Sequence changes in a minibinder against an S24/S26 peptidase domain protein

The target was a peptidase S24/S26A/S26B/S26C domain-containing protein from Candidatus Kaiserbacteria, possibly a single domain of it.

Target sequence: MAGFGSPIDDGRDVGSLEAWLLADPDATYLISMDGDALLDAQIAPGDFLLTQRTRTVRAGDIVVAEIDGDYVVRFLRKNGRGEQYLEAANDAYPKLVPQESLNIEGKVIACIRKYGSE

The site centered on the target strand from Lys107 to Lys114, with neighboring strands bearing Leu30, Phe48 and Leu50, and a loop bearing Gln42. The 68-residue binder met it mainly through its first strand and second helix.

Starting binder: GYNFEFRMYGVVGDGIEFPGEETFNVEITDEEAAEALKGVDINDEKAVILAFFRLFLRMYKKLKAANQ

Here is the predicted structure of the unmutated complex.
Amino acid sequence: MAGFGSPIDDGRDVGSLEAWLLADPDATYLISMDGDALLDAQIAPGDFLLTQRTRTVRAGDIVVAEIDGDYVVRFLRKNGRGEQYLEAANDAYPKLVPQESLNIEGKVIACIRKYGSE
Amino acid sequence: GYNFEFRMYGVVGDGIEFPGEETFNVEITDEEAAEALKGVDINDEKAVILAFFRLFLRMYKKLKAANQ
């Protein structure tokens, strides 16, 4: 998956610009959704995803993750044995079961869609 | 004016909570945009979007406080 960008707020440039929005020392950043893997969750190509770098993620969160060398945006799930996997919101995409690695980079806390300007 | 859909996924912030998934359709007037974009590089689309999102959160926080 392409679309991982540098955070808009990487802590050096804005210090506390994001702090009053989120009240959180974790970095937040905006990425562009450039694929359709989350289309059935109403997240479409061109949407912006506000992503919070955090270690506190749960099943059901939409996560930005590295899985087996690939960067993706998917739902975080657990199977009946408590093992984590990633699931799209699009039947065209298989669930992704980590074979080598799963590294969760952050969770999506908002989806922002711009409509035509006036 | 500027029209956005902000869909929130249970964000916990500085006194701001969105339990569960909530969606807001927001119109930002040209006057509100001018104020929100002070000091923002208007050629940086992500910075512009973030500035409008901050404005939305500020308005939401005021509305929620007024209803308590």
């Amino acid at each position: 998956m392409a679309g991982f960008g540098s955070p808009i707020d990487d802590g050096r440039d804005v210090g506390s610009l994001e702090a009053w929005l989120l009240a959180d020392p974790d970095a937040t950043y905006l990425i562009s959704m450039d694929g359709d893997a989350l289309l059935d969750a109403q997240i479409a190509p061109g949407d912006f995803l506000l992503t919070q770098r955090t270690r506190t993620v749960r099943a059901g969160d939409i996560v930005v993750a590295e899985i087996d060398g690939d960067y993706v945006v998917r739902f975080l799930r657990k199977n009946g044995r408590g093992e984590q996997y990633l699931e799209a919101a699009n039947d065209a995409y298989p669930k992704l079961v980590p074979q080598e690695s799963l590294n969760i980079e952050g969770k999506v806390i908002a989806c922002i869609r711009k409509y035509g300007s006036e | 004016g500027y029209n956005f859909e902000f869909r929130m996924y249970g964000v916990v912030g500085d006194g701001i909570e969105f339990p569960g998934e909530e969606t807001f359709n927001v119109e930002i007037t040209d006057e509100e945009a001018a104020e929100a974009l002070k000091g923002v590089d208007i050629n940086d689309e992500k910075a512009v979007i973030l500035a409008f999102f901050r404005l939305f959160l500020r308005m939401y926080k005021k509305l929620k406080a007024a209803n308590q």

All structures and binding effects described here were computed, not measured. Each mutant was made from the binder serving as the current lead, initially the starting design, and compared with it.

1. F4D replaced a ring that lay against target Ile112 and Lys114. Computed binding fell steeply, and the mutant could not be placed reliably. A short, charged aspartate probably cannot cover isoleucine and the hydrocarbon stem of lysine as phenylalanine did.

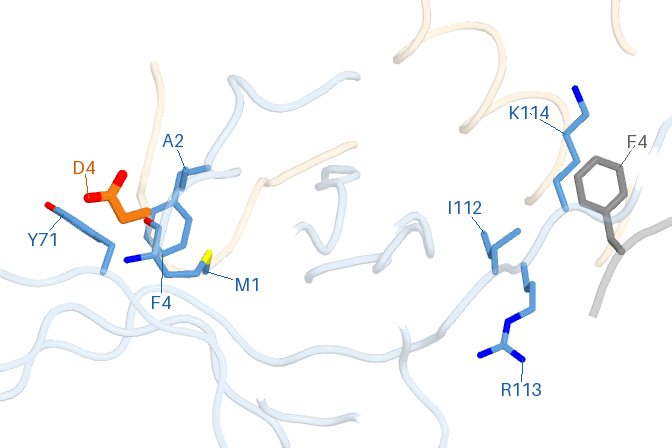
F4D overlaid on the lead's pose near target Ile112 and Lys114, with the old side chain gray, the new one orange and target residues blue. In every panel, a dashed line is a polar contact in that particular model; the text counts only contacts that most of the models share.

2. K46R+I49E+R58I altered the second helix. Lys46 and Ile49 both touched target Leu30 and Phe48, Lys46 also hydrogen-bonded to the Leu30 backbone, and Ile49 reached target Ile112. Binder Arg58 grazed target Trp20. The calculation strongly disfavored this mutant and gave no dependable arrangement. Burying glutamate among hydrophobic residues is a plausible cause, though it was not tested alone.

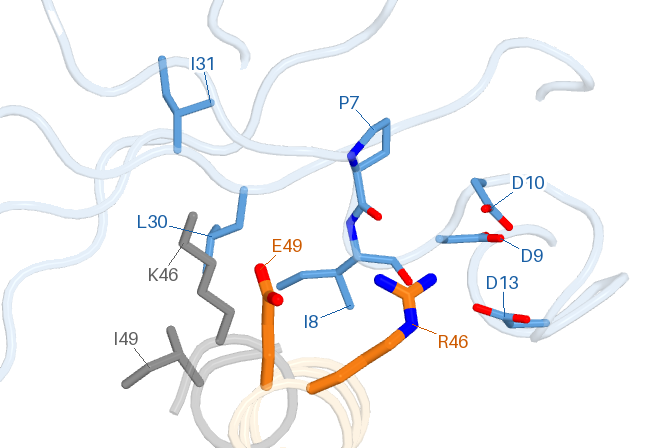
I49E and K46R overlaid on the lead's pose near target Leu30 and Ile31.

3. F4S+D14N+R58L changed the ring over target Ile112 and Lys114, an aspartate beside target Trp20 and Ala23, and the arginine skimming Trp20. Computed binding dropped sharply, leaving the complex uncertain. Losing the ring may have been enough, as in mutant 1, but the other changes could have contributed.

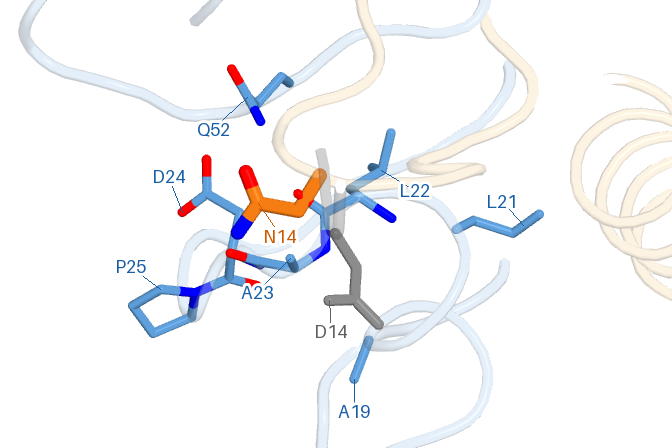
D14N overlaid on the lead's pose near target Leu21, Ala23 and Asp24.

4. G1R changed the binder's first residue, whose backbone hydrogen-bonded to that of target Glu118. Computed binding stayed about level, and the lead was kept. The binder shifted and Arg1 found no lasting partner, suggesting that this terminal bond mattered little.

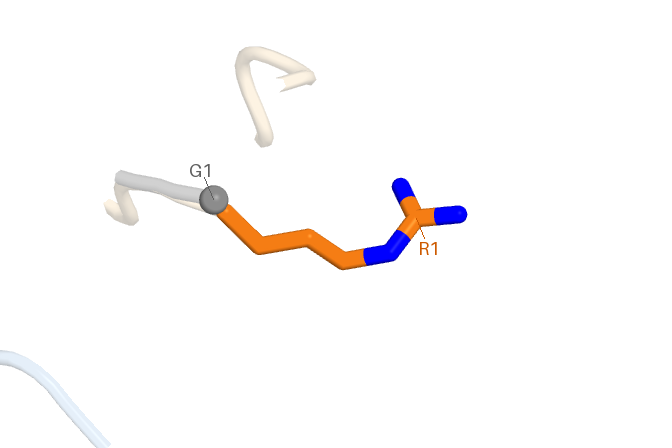
G1R, with the old binder overlaid on the new pose and no target residue near enough to draw.

5. Y9R replaced a tyrosine that lay along target Val108 through Cys111 and paired its backbone with Ile109. The calculation had no clear preference, so the lead stood. In a shifted pose, Arg9 kept its pairing and contact with Ile109 and hydrogen-bonded to the target Gly60 backbone, while binder Arg7 gained a bond to the target Ala41 backbone. These may have offset the lost ring contacts.

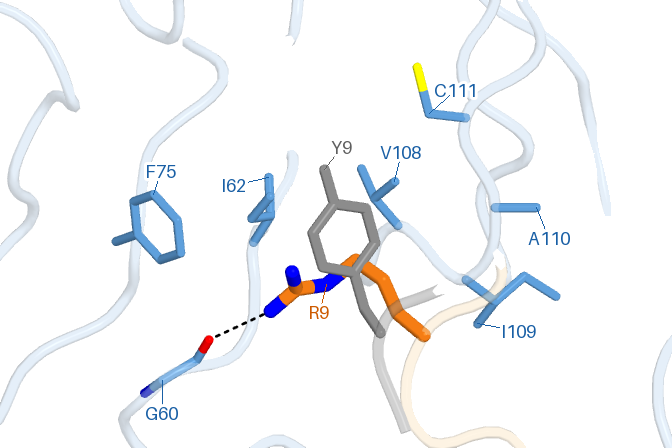
Y9R beside target Gly60, Val108 and Ile109.

6. R7E reversed a charge close to target Arg113. Arg7 had leaned on target Gln42, hydrogen-bonded to its backbone and paired with the target Cys111 backbone. Computed binding went down. The binder moved, and Glu7 kept only the Cys111 pairing, although binder Glu5 gained a salt bridge to Arg113. Reaching Gln42 apparently mattered more than relieving charge repulsion.

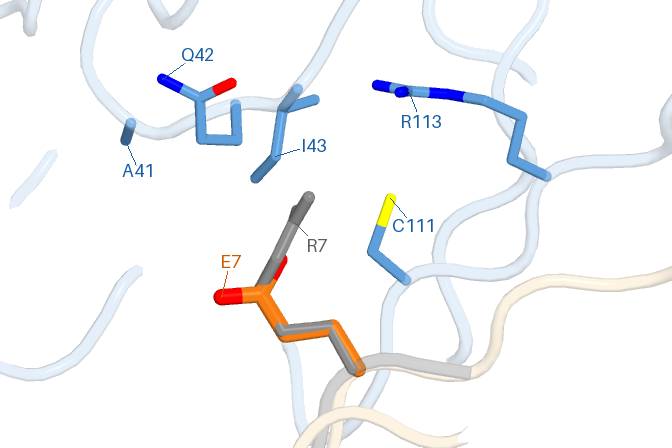
R7E beside target Gln42, Cys111 and Arg113.

7. F4H+E5Q+F6M altered consecutive strand residues. Both phenylalanines touched target Ile112, and binder Phe4 also met Lys114. Glu5 paired with the target Arg113 backbone and both touched and hydrogen-bonded to target Tyr115. The mutant was heavily disfavored by the calculation, with no trustworthy placement. Weaker hydrophobic cover of Ile112 could explain this, although the changes were not separated.

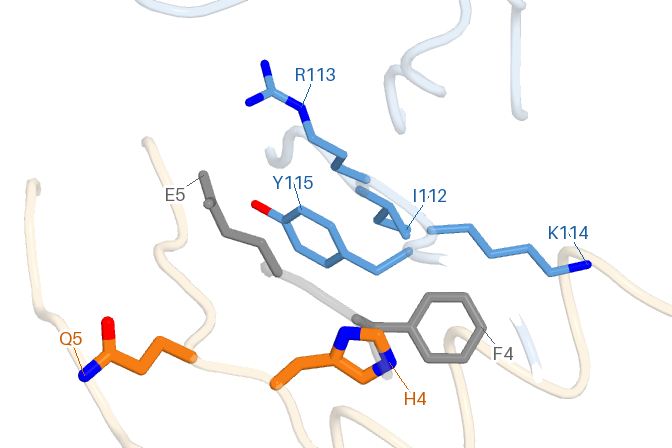
E5Q and F4H overlaid on the lead's pose along target Ile112 through Tyr115.

8. N3Y+Y9P+I16M changed residues whose backbones paired with target Tyr115 and Ile109, respectively, and an isoleucine brushing target Leu21. Computed binding declined. In the altered pose, Tyr3 kept its pairing, but Pro9 and Met16 made only glancing contacts. Binder Met8 left target Ala110, while Arg7 gained a bond to the target Ala41 backbone. Proline lacks an amide hydrogen, so it probably broke the strand pairing that arginine had preserved.

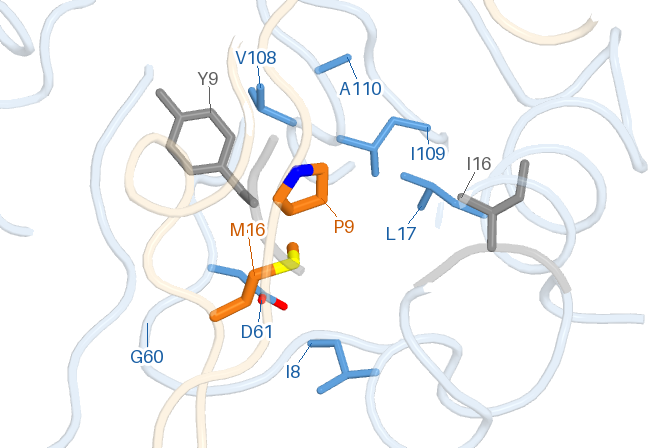
Y9P and I16M near target Asp61, Val108 and Ile109.

9. E5N+R7T+M8Q replaced the binder side chains touching target Tyr115, Gln42 and Ala110, respectively. The calculation disfavored it by a wide margin and could not settle on a complex. Shorter residues at 5 and 7 and a polar one at 8 may each have weakened the strand's hold.

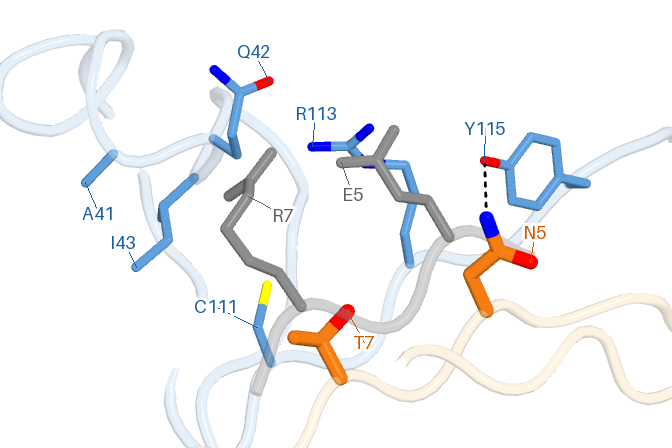
R7T and E5N near target Gln42, Arg113 and Tyr115.

10. R54K exchanged an arginine that formed a salt bridge with target Glu18 and rested on target Leu21. Computed binding was essentially unchanged, and the lead remained. The binder shifted and Lys54 only grazed target Leu17, so the salt bridge seemed dispensable.

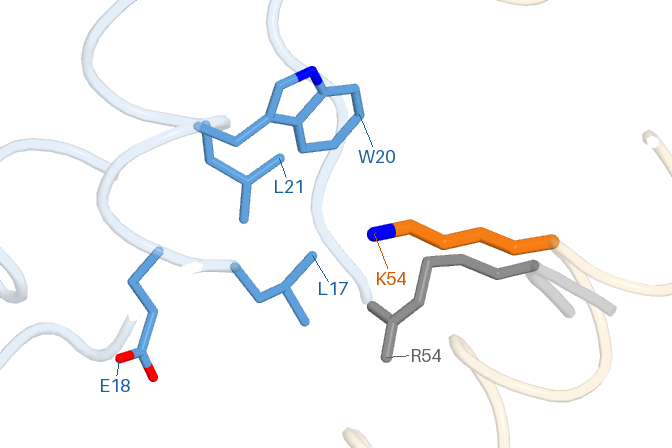
R54K near target Leu17, Glu18 and Leu21.

11. N3S+F4W+L50G changed the residue paired with target Tyr115, the ring over target Ile112 and Lys114, and a helix leucine touching target Glu18. This combination was disfavored by the calculation. Ser3 and Trp4 retained the old contacts, but Gly50 made none, and binder Phe53 lost target Ala110 as the pose moved. Glycine may have loosened the helix, though a cost from the bulkier tryptophan cannot be excluded.

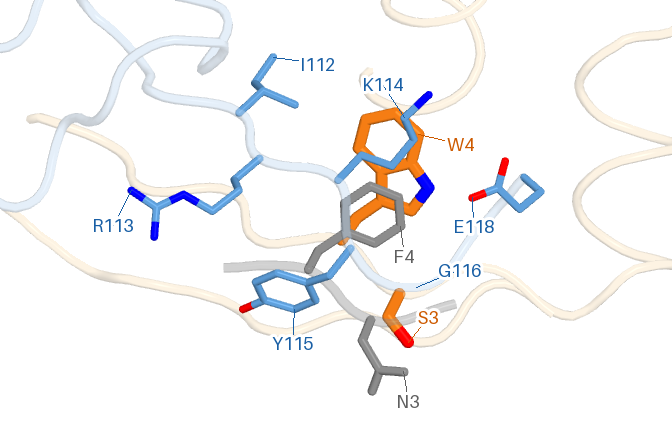
F4W and N3S beside target Ile112, Lys114 and Tyr115.

12. G1D+F4Q+E5Q changed binder residues touching target Glu118, Ile112 and Lys114, and Arg113 and Tyr115, respectively. Computed binding went far down, with no credible placement. The result fitted the earlier mutants with a polar residue at position 4, without isolating that change.

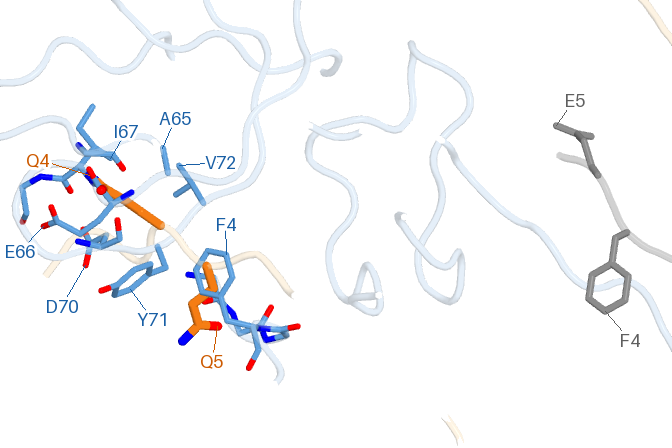
E5Q and F4Q overlaid on the lead's pose, with target residues including Phe4, Tyr71 and Val72.

13. F6Q+D14Y+R54V replaced the binder's contacts with target Ile112, with Trp20 and Ala23, and with Glu18 and Leu21, respectively. A large fall in computed binding followed, and the arrangement was unresolved. Since the Arg54 salt bridge had seemed expendable, suspicion fell more on the polar glutamine beside Ile112, or on Tyr14.

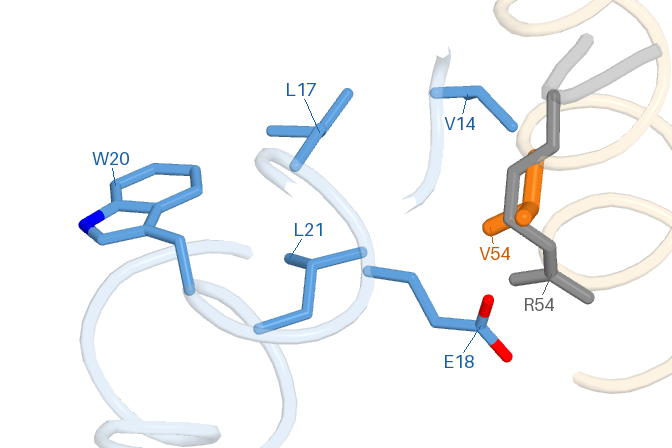
R54V near target Leu17, Glu18 and Leu21.

14. F4Y+G10D+R58H changed the ring over target Ile112 and Lys114, a loop glycine with no regular partner, and the binder arginine grazing target Trp20. Computed binding went up, and this mutant became the current lead. Tyr4 kept the ring's contacts, Asp10 formed a salt bridge with the target's own Arg58, and His58 had no stable contact. As the pose shifted, binder Val11 met target Trp20, binder Ile16 and Leu57 met target Leu17, and binder Phe53 left target Ala110. The salt bridge or the added packing may have helped, but no single change could be credited.

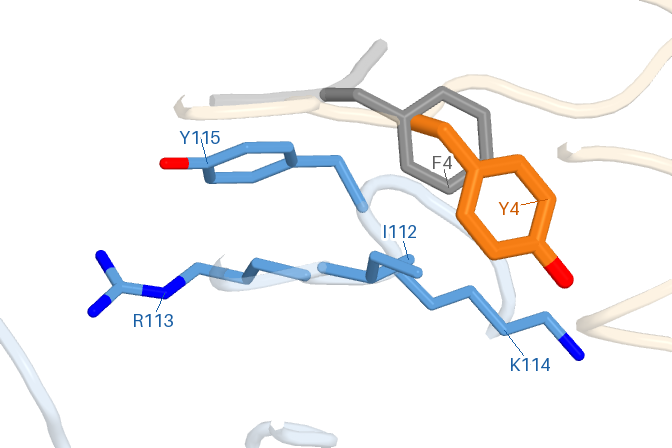
F4Y beside target Ile112 and Lys114.

15. F6A trimmed the new lead's other ring on target Ile112. The calculation strongly disfavored it. Ala6 only brushed target Cys111 and Ile112, and the displaced binder lost contacts from Ile16, Lys46 and Arg54 to target Leu17, Leu30 and Glu18, respectively. Phe6 therefore seemed to help seat the whole interface.

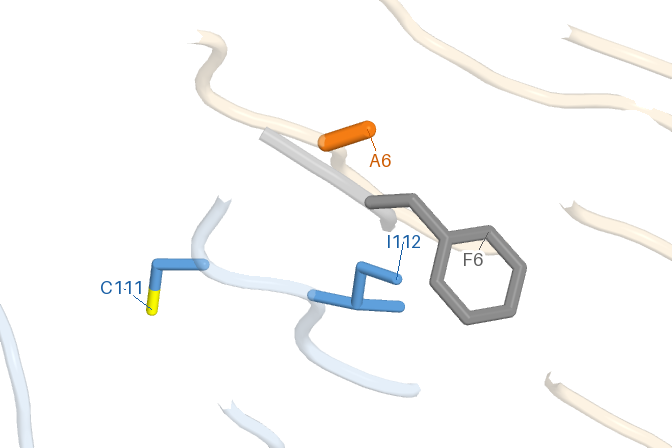
F6A beside target Cys111 and Ile112.

16. G13L added a side chain in the binder's second strand, where glycine had made no consistent contact. The change was favored by the calculation and gave the next lead. Leu13 settled against target Ile109, although binder Val11, Ile16 and Arg54 lost contact with target Trp20, Leu17 and Glu18, respectively. Covering the hydrophobic Ile109 probably outweighed those peripheral losses.

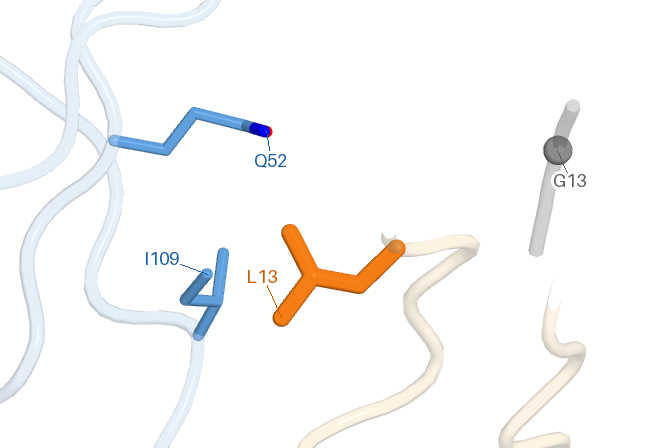
G13L near target Gln52 and Ile109, with the old binder overlaid on the new pose.

The best design was mutant 16, carrying F4Y+G10D+G13L+R58H. Its computed binding was far above that of the start, and its interface was predicted with confidence, although the Asp10 salt bridge was not among its final contacts.

Final binder: GYNYEFRMYDVVLDGIEFPGEETFNVEITDEEAAEALKGVDINDEKAVILAFFRLFLHMYKKLKAANQ

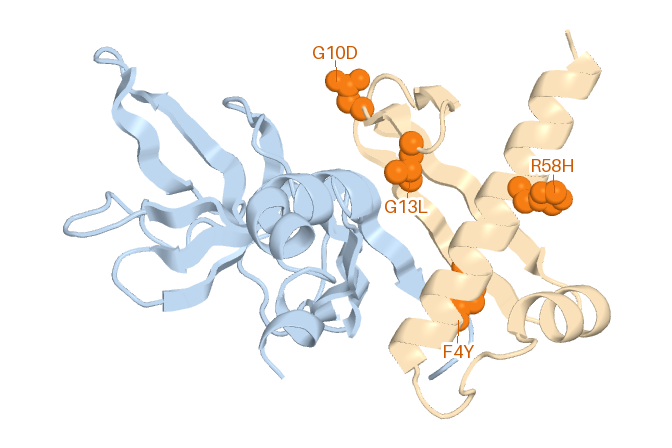
The final complex, with the target pale blue, the binder pale orange and the side chains that differ from the start as orange spheres.

For this target, the predictions favored a binder strand pairing through positions 3, 5, 7 and 9 with the backbones of target Tyr115, Arg113, Cys111 and Ile109. They favored large, mostly nonpolar rings over target Ile112, with phenylalanine or tyrosine at 4 and phenylalanine at 6. Arginine at 7 was preferred to glutamate, apparently for reaching target Gln42, and leucine at 13 was preferred to glycine beside target Ile109. The best design also kept binder Ile49 and Phe53 on the hydrophobic patch formed by target Leu30, Phe48, Leu50 and Ile112. Positions 1, 9 and 54 tolerated the basic residues tried singly.

The calculations argued most directly against aspartate at 4, alanine at 6 and glutamate at 7. On weaker evidence from combined changes, they also disfavored other polar replacements at 4 and 6, proline at 9, a negative charge at 49 and glycine at 50.